# Design review: a minibinder for an allene oxide cyclase barrel-like protein

The target was an allene oxide cyclase barrel-like domain-containing protein from the Terrabacteria group, possibly just one domain of it. The site lay mostly on strands, with neighboring loops contributing. All structures and outcomes here were computed, and none was measured experimentally.

Target sequence: MPSAVENPERQRSGQSTVVVVDYDRRVVSPADDSGISLVSTVLTEEFTGSLAGNGVADHVRVVRRDGTDTFTGIERFDGALDGRPGSFVLTAQGYTTARGVVHGRWEVVPGSATGELVGLRGHGVFTFIPECEDAGNAAANDVAERGAAADTLTYWYEAVD

Starting binder, 67 residues: DEDAEELRRVLRQHFRIYYALGAEALLRFRKMAKRFSPEDQEIYREVRAEMREEFGGDAAFFELLAR

Structure prediction before any mutation:
Amino acid sequence: MPSAVENPERQRSGQSTVVVVDYDRRVVSPADDSGISLVSTVLTEEFTGSLAGNGVADHVRVVRRDGTDTFTGIERFDGALDGRPGSFVLTAQGYTTARGVVHGRWEVVPGSATGELVGLRGHGVFTFIPECEDAGNAAANDVAERGAAADTLTYWYEAVD
Amino acid sequence: DEDAEELRRVLRQHFRIYYALGAEALLRFRKMAKRFSPEDQEIYREVRAEMREEFGGDAAFFELLAR
Repeated sequence: MPSAVENPERQRSGQSTVVVVDYDRRVVSPADDSGISLVSTVLTEEFTGSLAGNGVADHVRVVRRDGTDTFTGIERFDGALDGRPGSFVLTAQGYTTARGVVHGRWEVVPGSATGELVGLRGHGVFTFIPECEDAGNAAANDVAERGAAADTLTYWYEAVD
Repeated sequence: DEDAEELRRVLRQHFRIYYALGAEALLRFRKMAKRFSPEDQEIYREVRAEMREEFGGDAAFFELLAR
């Protein structure tokens, strides 16, 4: 039998929007002759929709001279998923394009869920459209991380042994 | 323009997500979109017109969104 993730009859879908409530950016390593800098960003987020609650994320980014980047990160969510309360941890990766649009994907860390979410597995994709950065490219400064973000997700619950 | 087509795809995805979450979410999306760059606002308006046809039963609401 294929795994539960390969059986669509047991999978559920959701949609959420995300607002960045607090944002802290720290340059880990300033740009050298390559023009590449390393940046850490810590985000506090508010989710509305299928995920309803708050998240704290830490992303590390490889930022190029033109403001594009790639990133990886972690996030703990605390709230409810389709009305079931609990928390979980996810890992994420993504990139920011020259237009400043962010594309990312994430997946639930197995075993991390609490409360009514125990056994939660899943993954999602998100996109972020930057506001005019003073305007400008959202990847160019802390203020530019604001904009419109939305997620879609697929999730299921593993049987507890 | 590949960058503009990327934004159109993302905007369509956002409209579908916000529409599924309801009127309050769409009105919030409208507010956020007013802060996009002028070029991106124009693309937003083009996609909004496309989405009005896709969600046809809500034409009056989409007229409100256009304000």

Each mutant was made from the baseline, the best design up to that point, and compared with it. Changes always refer to binder residues.

## 1. Q13E

Binder Q13, in helix 1, grazed target V125 and T127. Bottom line on Q13E: predicted binding was about the same, and the baseline stayed. Glutamate brushed target T127 and T152, probably too lightly for its charge to matter.

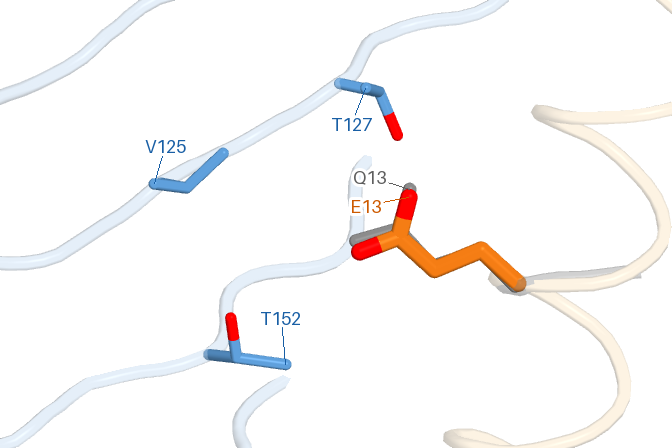
Q13E beside target V125, T127 and T152, with the old side chain gray, the new one orange and target residues blue. These views use one predicted model apiece and draw its polar contacts as dashes; some don't hold up in repeat predictions, and the text doesn't count them.

## 2. E6F

Binder E6, in helix 1, lay against target T97 and H103 and hydrogen-bonded to both. The mutant and baseline were predicted to bind about equally, so E6 stayed. Phenylalanine covered target Y95, T97, V101 and H103, perhaps offsetting the lost hydrogen bonds with broader packing.

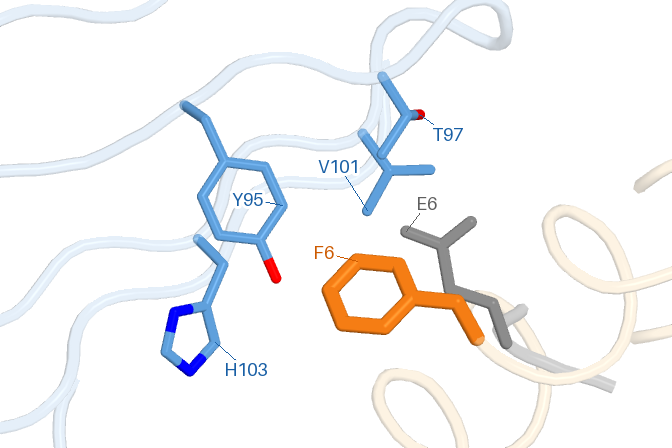
E6F with target Y95, T97, V101 and H103.

## 3. Q13A+A20L

In helix 1, binder Q13 skimmed target V125 and T127, and A20 skimmed target Q15. Against the baseline, Q13A+A20L came out worse in prediction and was dropped. It could not be placed reliably on the target, and neither change could be singled out.

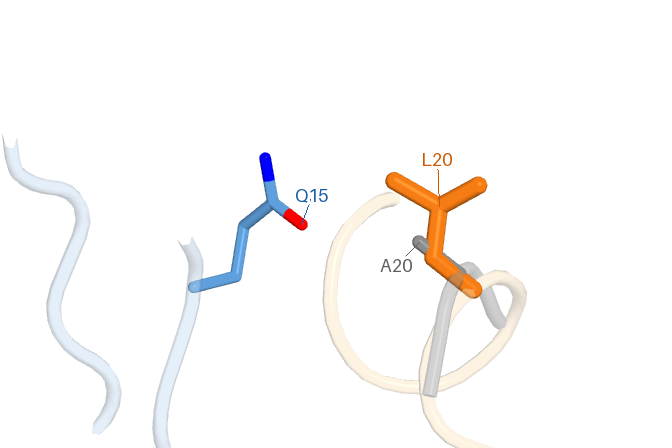
A20L with target Q15.

## 4. I17M+E39L

Binder I17, in helix 1, rested on target Q15, A150 and T152, while E39, in helix 3, formed a salt bridge with target R99. Bottom line on I17M+E39L: much poorer predicted binding, and the pair was discarded. No dependable binding arrangement emerged. Leucine cannot make that salt bridge, but the longer methionine may also have fitted badly.

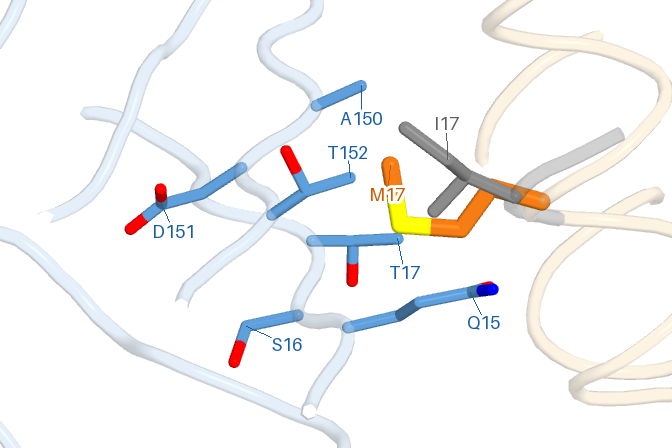
I17M with target Q15, A150 and T152.

## 5. I17V

Binder I17 again supplied the helix 1 contact with target Q15, A150 and T152. The mutant was predicted to bind tighter and became the baseline. Valine, one carbon smaller, kept target Q15 and A150 but no longer reached T152. A compact side chain may have let the helix sit more comfortably.

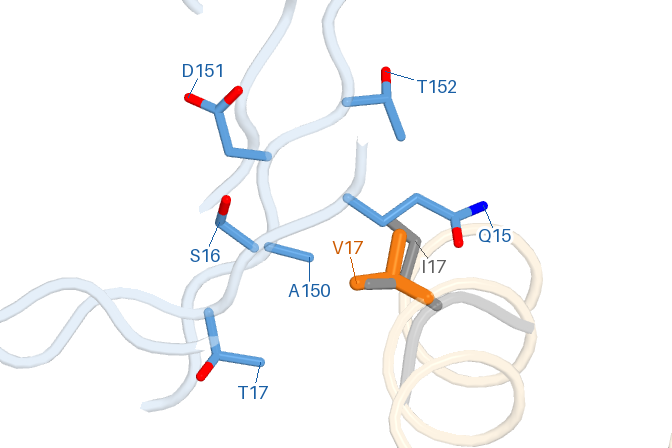
I17V with target Q15, A150 and T152.

## 6. F36Y

Binder F36, in the loop after helix 2, nestled against target I129, P130 and A148. F36Y scored worse in prediction and was dropped. Tyrosine touched target I129 and E131 instead, and binder Y18 lost its hydrogen bond to the target A149 backbone. The added hydroxyl may have pushed the ring off a largely nonpolar patch.

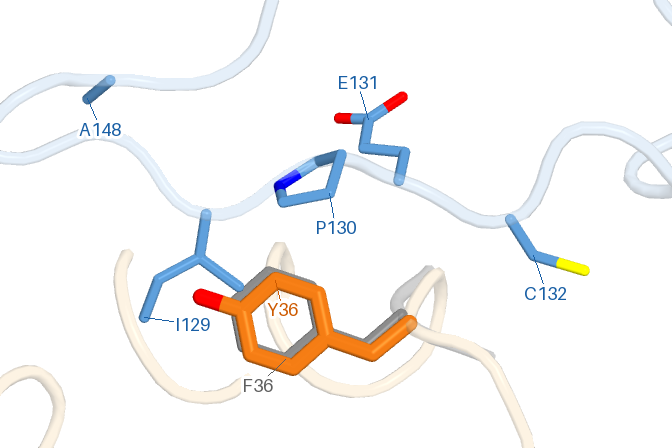
F36Y with target I129, P130, E131 and A148.

## 7. L11F

Binder L11, in helix 1, leaned on target I129. Bottom line on L11F: far poorer predicted binding, so leucine stayed. Phenylalanine still reached target I129, but binder L7 lost that contact and F36 lost target A148. The ring probably crowded its neighbors.

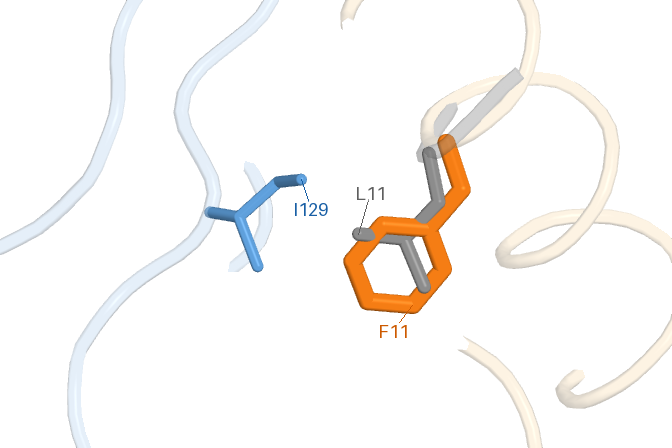
L11F with target I129.

## 8. E6F

In the baseline carrying I17V, binder E6 touched target T97 and H103, hydrogen-bonding to the latter. The mutant was predicted to bind more weakly and was rejected. The ring spread across target Y95, T97 and V101 through H103, while binder L7 lost target R99 and F36 lost target A148. The contacts did not clearly explain why this change had been neutral earlier.

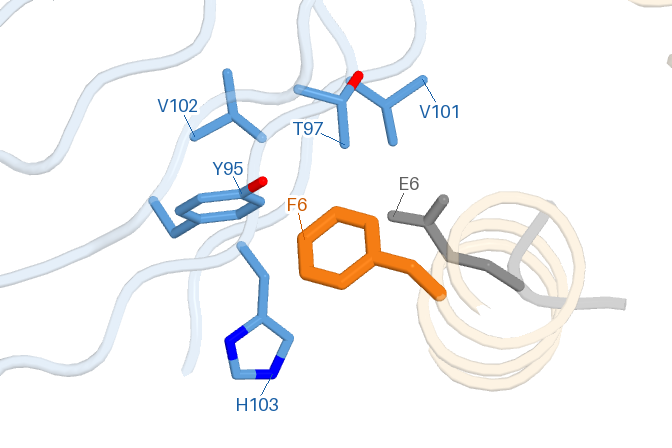
E6F with target Y95, T97, V101, V102 and H103.

## 9. A20L+D40Q

Binder A20, in helix 1, grazed target Q15, and D40, in helix 3, formed a salt bridge with target R99. This pair fared far worse in prediction and was dropped. Its placement was uncertain. Removing the charge could have hurt, as could A20L, which was shared with mutant 3 but never tested alone.

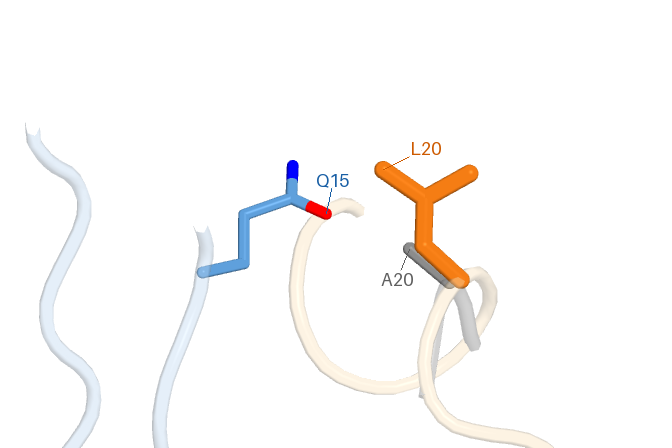
A20L with target Q15, the mutant overlaid on the earlier design's pose.

## 10. L7F+L21Y

In helix 1, binder L7 contacted target R99 and I129, and L21 contacted target Q15, S16 and G49. Bottom line on L7F+L21Y: much poorer predicted binding, leaving the baseline unchanged. Phenylalanine added target V101, and tyrosine hydrogen-bonded to the backbone of target Q15 and S50. However, binder R35 and S37 lost their links to target C132, suggesting that the added bulk shifted the binder.

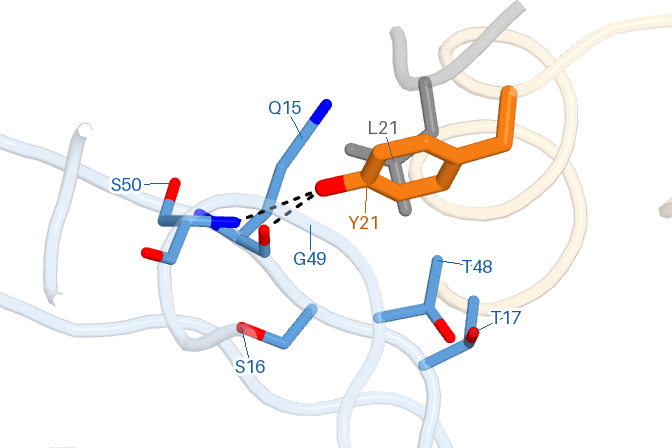
L21Y with target Q15, S16, G49 and S50.

## 11. R9E+M32Q

Binder R9, in helix 1, had no persistent target contact, while M32, in helix 2, rested on target A148. The mutant was predicted to bind tighter, and both changes were carried forward. E9 likewise lacked a lasting contact, but Q32 hydrogen-bonded to target E131 and the A148 backbone. Binder R28 also gained bonds to the backbone of target V143 and R146. Glutamine's amide plausibly suited this polar edge, though neither change was isolated.

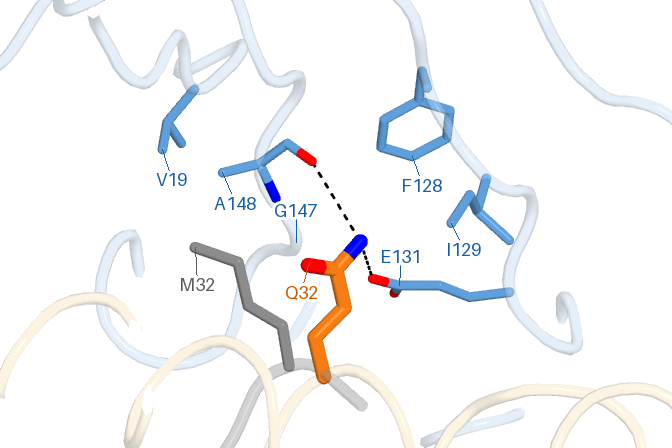
M32Q with target E131, G147 and A148.

## 12. L7N+L11I

Binder L7 and L11, in helix 1, both met target I129, and L7 also touched target R99. The prediction put L7N+L11I far below the baseline, and it was discarded. No convincing complex was found. Either the polar asparagine or the differently branched isoleucine could have spoiled the nonpolar contact.

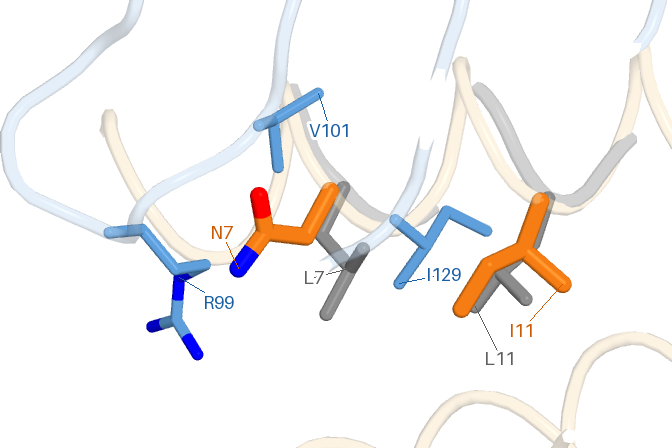
L7N+L11I with target R99, V101 and I129, the mutant overlaid on the earlier design's pose.

## 13. A25R

Binder A25, in helix 2, made no consistent target contact. Bottom line on A25R: far poorer predicted binding, so alanine stayed. Arginine only brushed target T17 and T48, while binder R28 lost its backbone partners and K31 lost a salt bridge to target E145. The long, charged side chain may have disturbed helix 2.

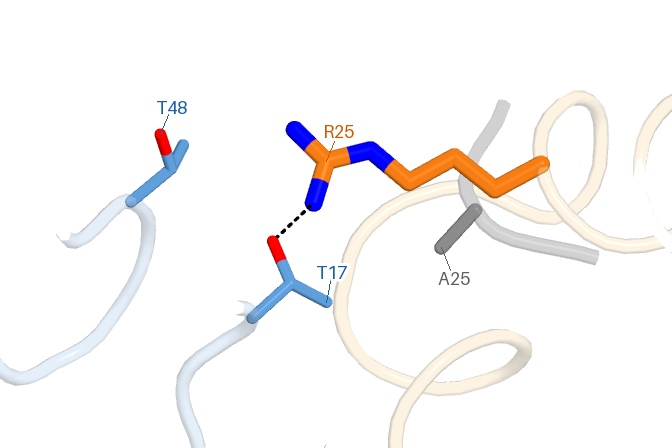
A25R with target T17 and T48.

## 14. V10S

Binder V10, in helix 1, sat against target V101, T127 and I129. The mutant was predicted to bind tighter and became the baseline. Serine hydrogen-bonded to target T127, while binder Q13 and H14 lost their bonds to it. Binder D3 gained a salt bridge to target R99, and E6 a hydrogen bond to target Y95. A small hydroxyl side chain apparently suited the threonine and may have let the helix settle.

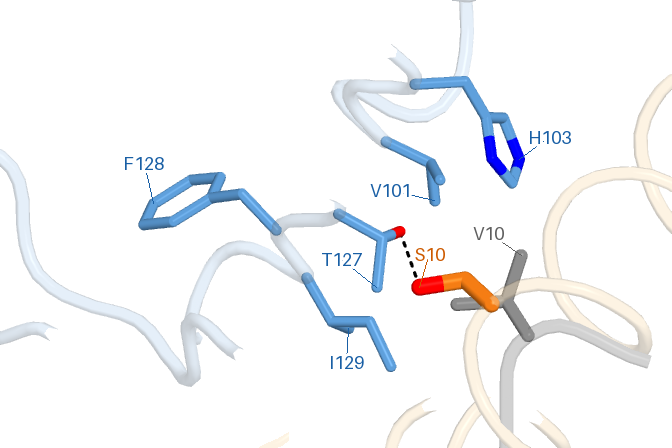
V10S with target V101, T127 and I129.

## 15. I43W

Binder I43, in helix 3, made glancing contact with target R99. I43W did worse in prediction and was dropped. Tryptophan found no lasting partner, and binder D3 lost its salt bridge to target R99, perhaps an indirect effect of the bulk.

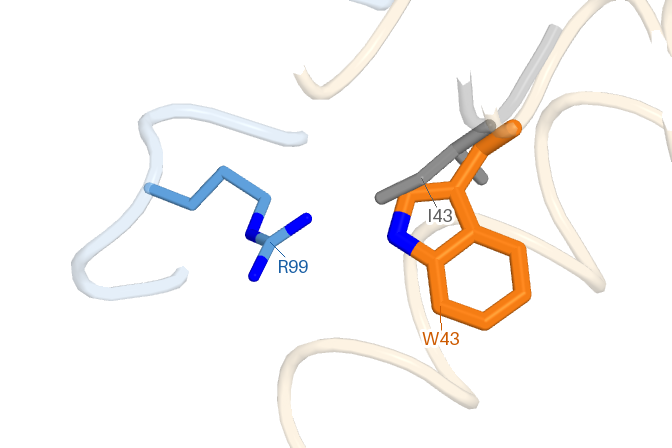
I43W with target R99.

## 16. S10V+Q13V

In helix 1, binder S10 hydrogen-bonded to target T127 and touched I129, while Q13 lay against target T127. Bottom line on S10V+Q13V: poorer predicted binding, and neither change was kept. V10 touched more of the target but could not form serine's bond, and V13 retained target T127. This agreed with mutant 14, although Q13V may have contributed.

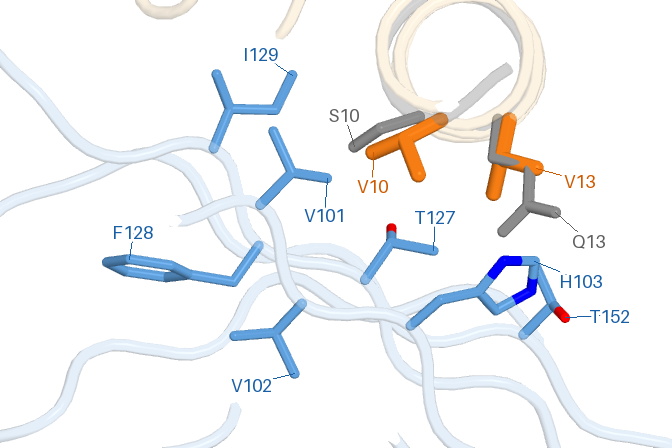
S10V+Q13V with target V101, H103, T127 and I129.

## 17. R35V

Binder R35, in helix 2, formed a salt bridge with target E131 and a backbone-to-backbone hydrogen bond with target C132. The mutant was predicted to bind much more weakly and was rejected. Valine touched both residues but made neither bond, suggesting that proximity could not replace the charge pairing.

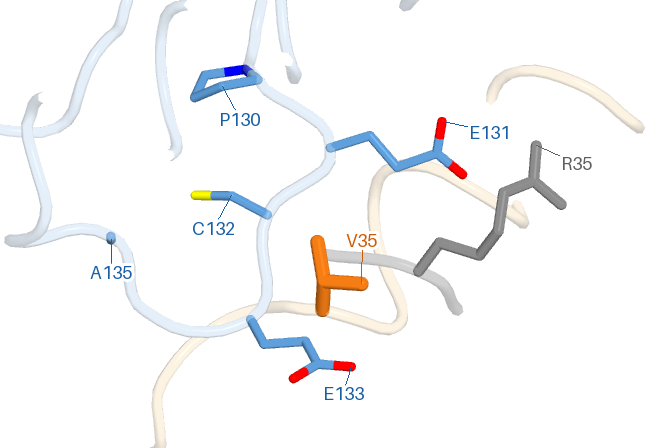
R35V with target E131 and C132.

## 18. R35D

Binder R35 still held target E131 by charge and C132 through the backbone. R35D came out far worse in prediction, so arginine stayed. Aspartate merely grazed target C132 and was probably repelled by E131. Both replacements thus pointed to a need for arginine's charge and reach.

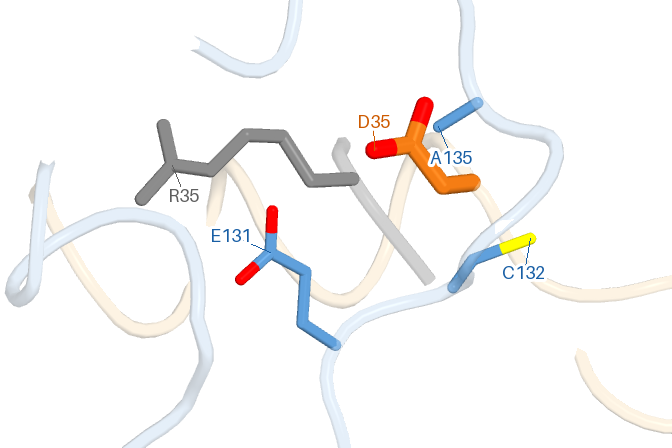
R35D with target E131 and C132.

## 19. H14V+F36M

Binder H14, in helix 1, spanned target T127 through I129, A148 and A150, hydrogen-bonding to the A148 backbone. Binder F36, in the loop, touched target I129 and E131. Bottom line on H14V+F36M: much poorer predicted binding, and the pair was dropped. Valine lost target F128 and A148, and methionine only skimmed I129. Losing either ring could have been responsible.

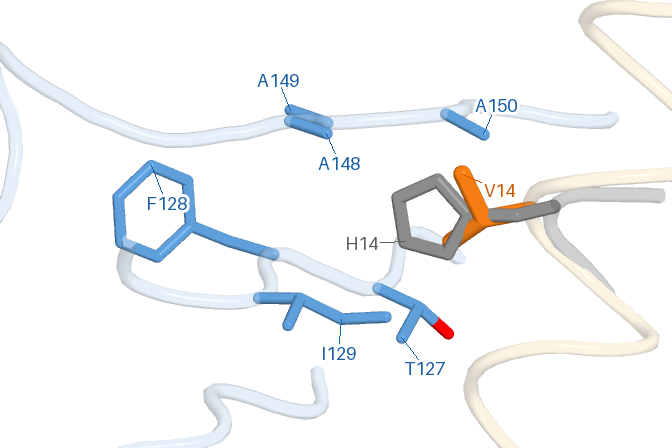
H14V with target T127, F128, I129, A148 and A150.

## The final design

The best design was mutant 14, carrying R9E+V10S+I17V+M32Q. Its interface was modelled with confidence, and its predicted binding was far better than the starting binder's.

Final sequence: DEDAEELRESLRQHFRVYYALGAEALLRFRKQAKRFSPEDQEIYREVRAEMREEFGGDAAFFELLAR

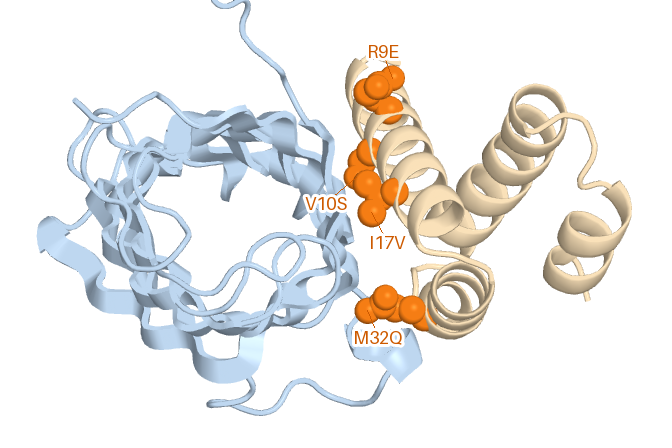
The final complex, with the target pale blue, the binder pale orange and side chains differing from the start as orange spheres.

## What this target wants

The predictions favored a snug nonpolar cluster around target I129, formed by binder L7, L11 and F36, with H14 spanning the adjacent strands. Along helix 1, they favored a small hydroxyl side chain at position 10 for target T127 and a compact valine at 17 for target Q15 and A150. Binder Y18 and L21 covered target Q15 through T17.

Polar contacts framed this core. The predictions strongly favored binder R35 opposite target E131 and supported glutamine at 32, though only together with R9E. Binder E6 hydrogen-bonded to target Y95 and H103, while acidic D3, E39 and D40 surrounded target R99.

The predictions disfavored bulkier replacements at binder positions 11, 25, 36 and 43, and valine or aspartate at 35. Phenylalanine at 6 was neutral at best. Changes at 7, 14, 20, 21, 39 and 40 lost only in pairs, so their individual requirements remained uncertain.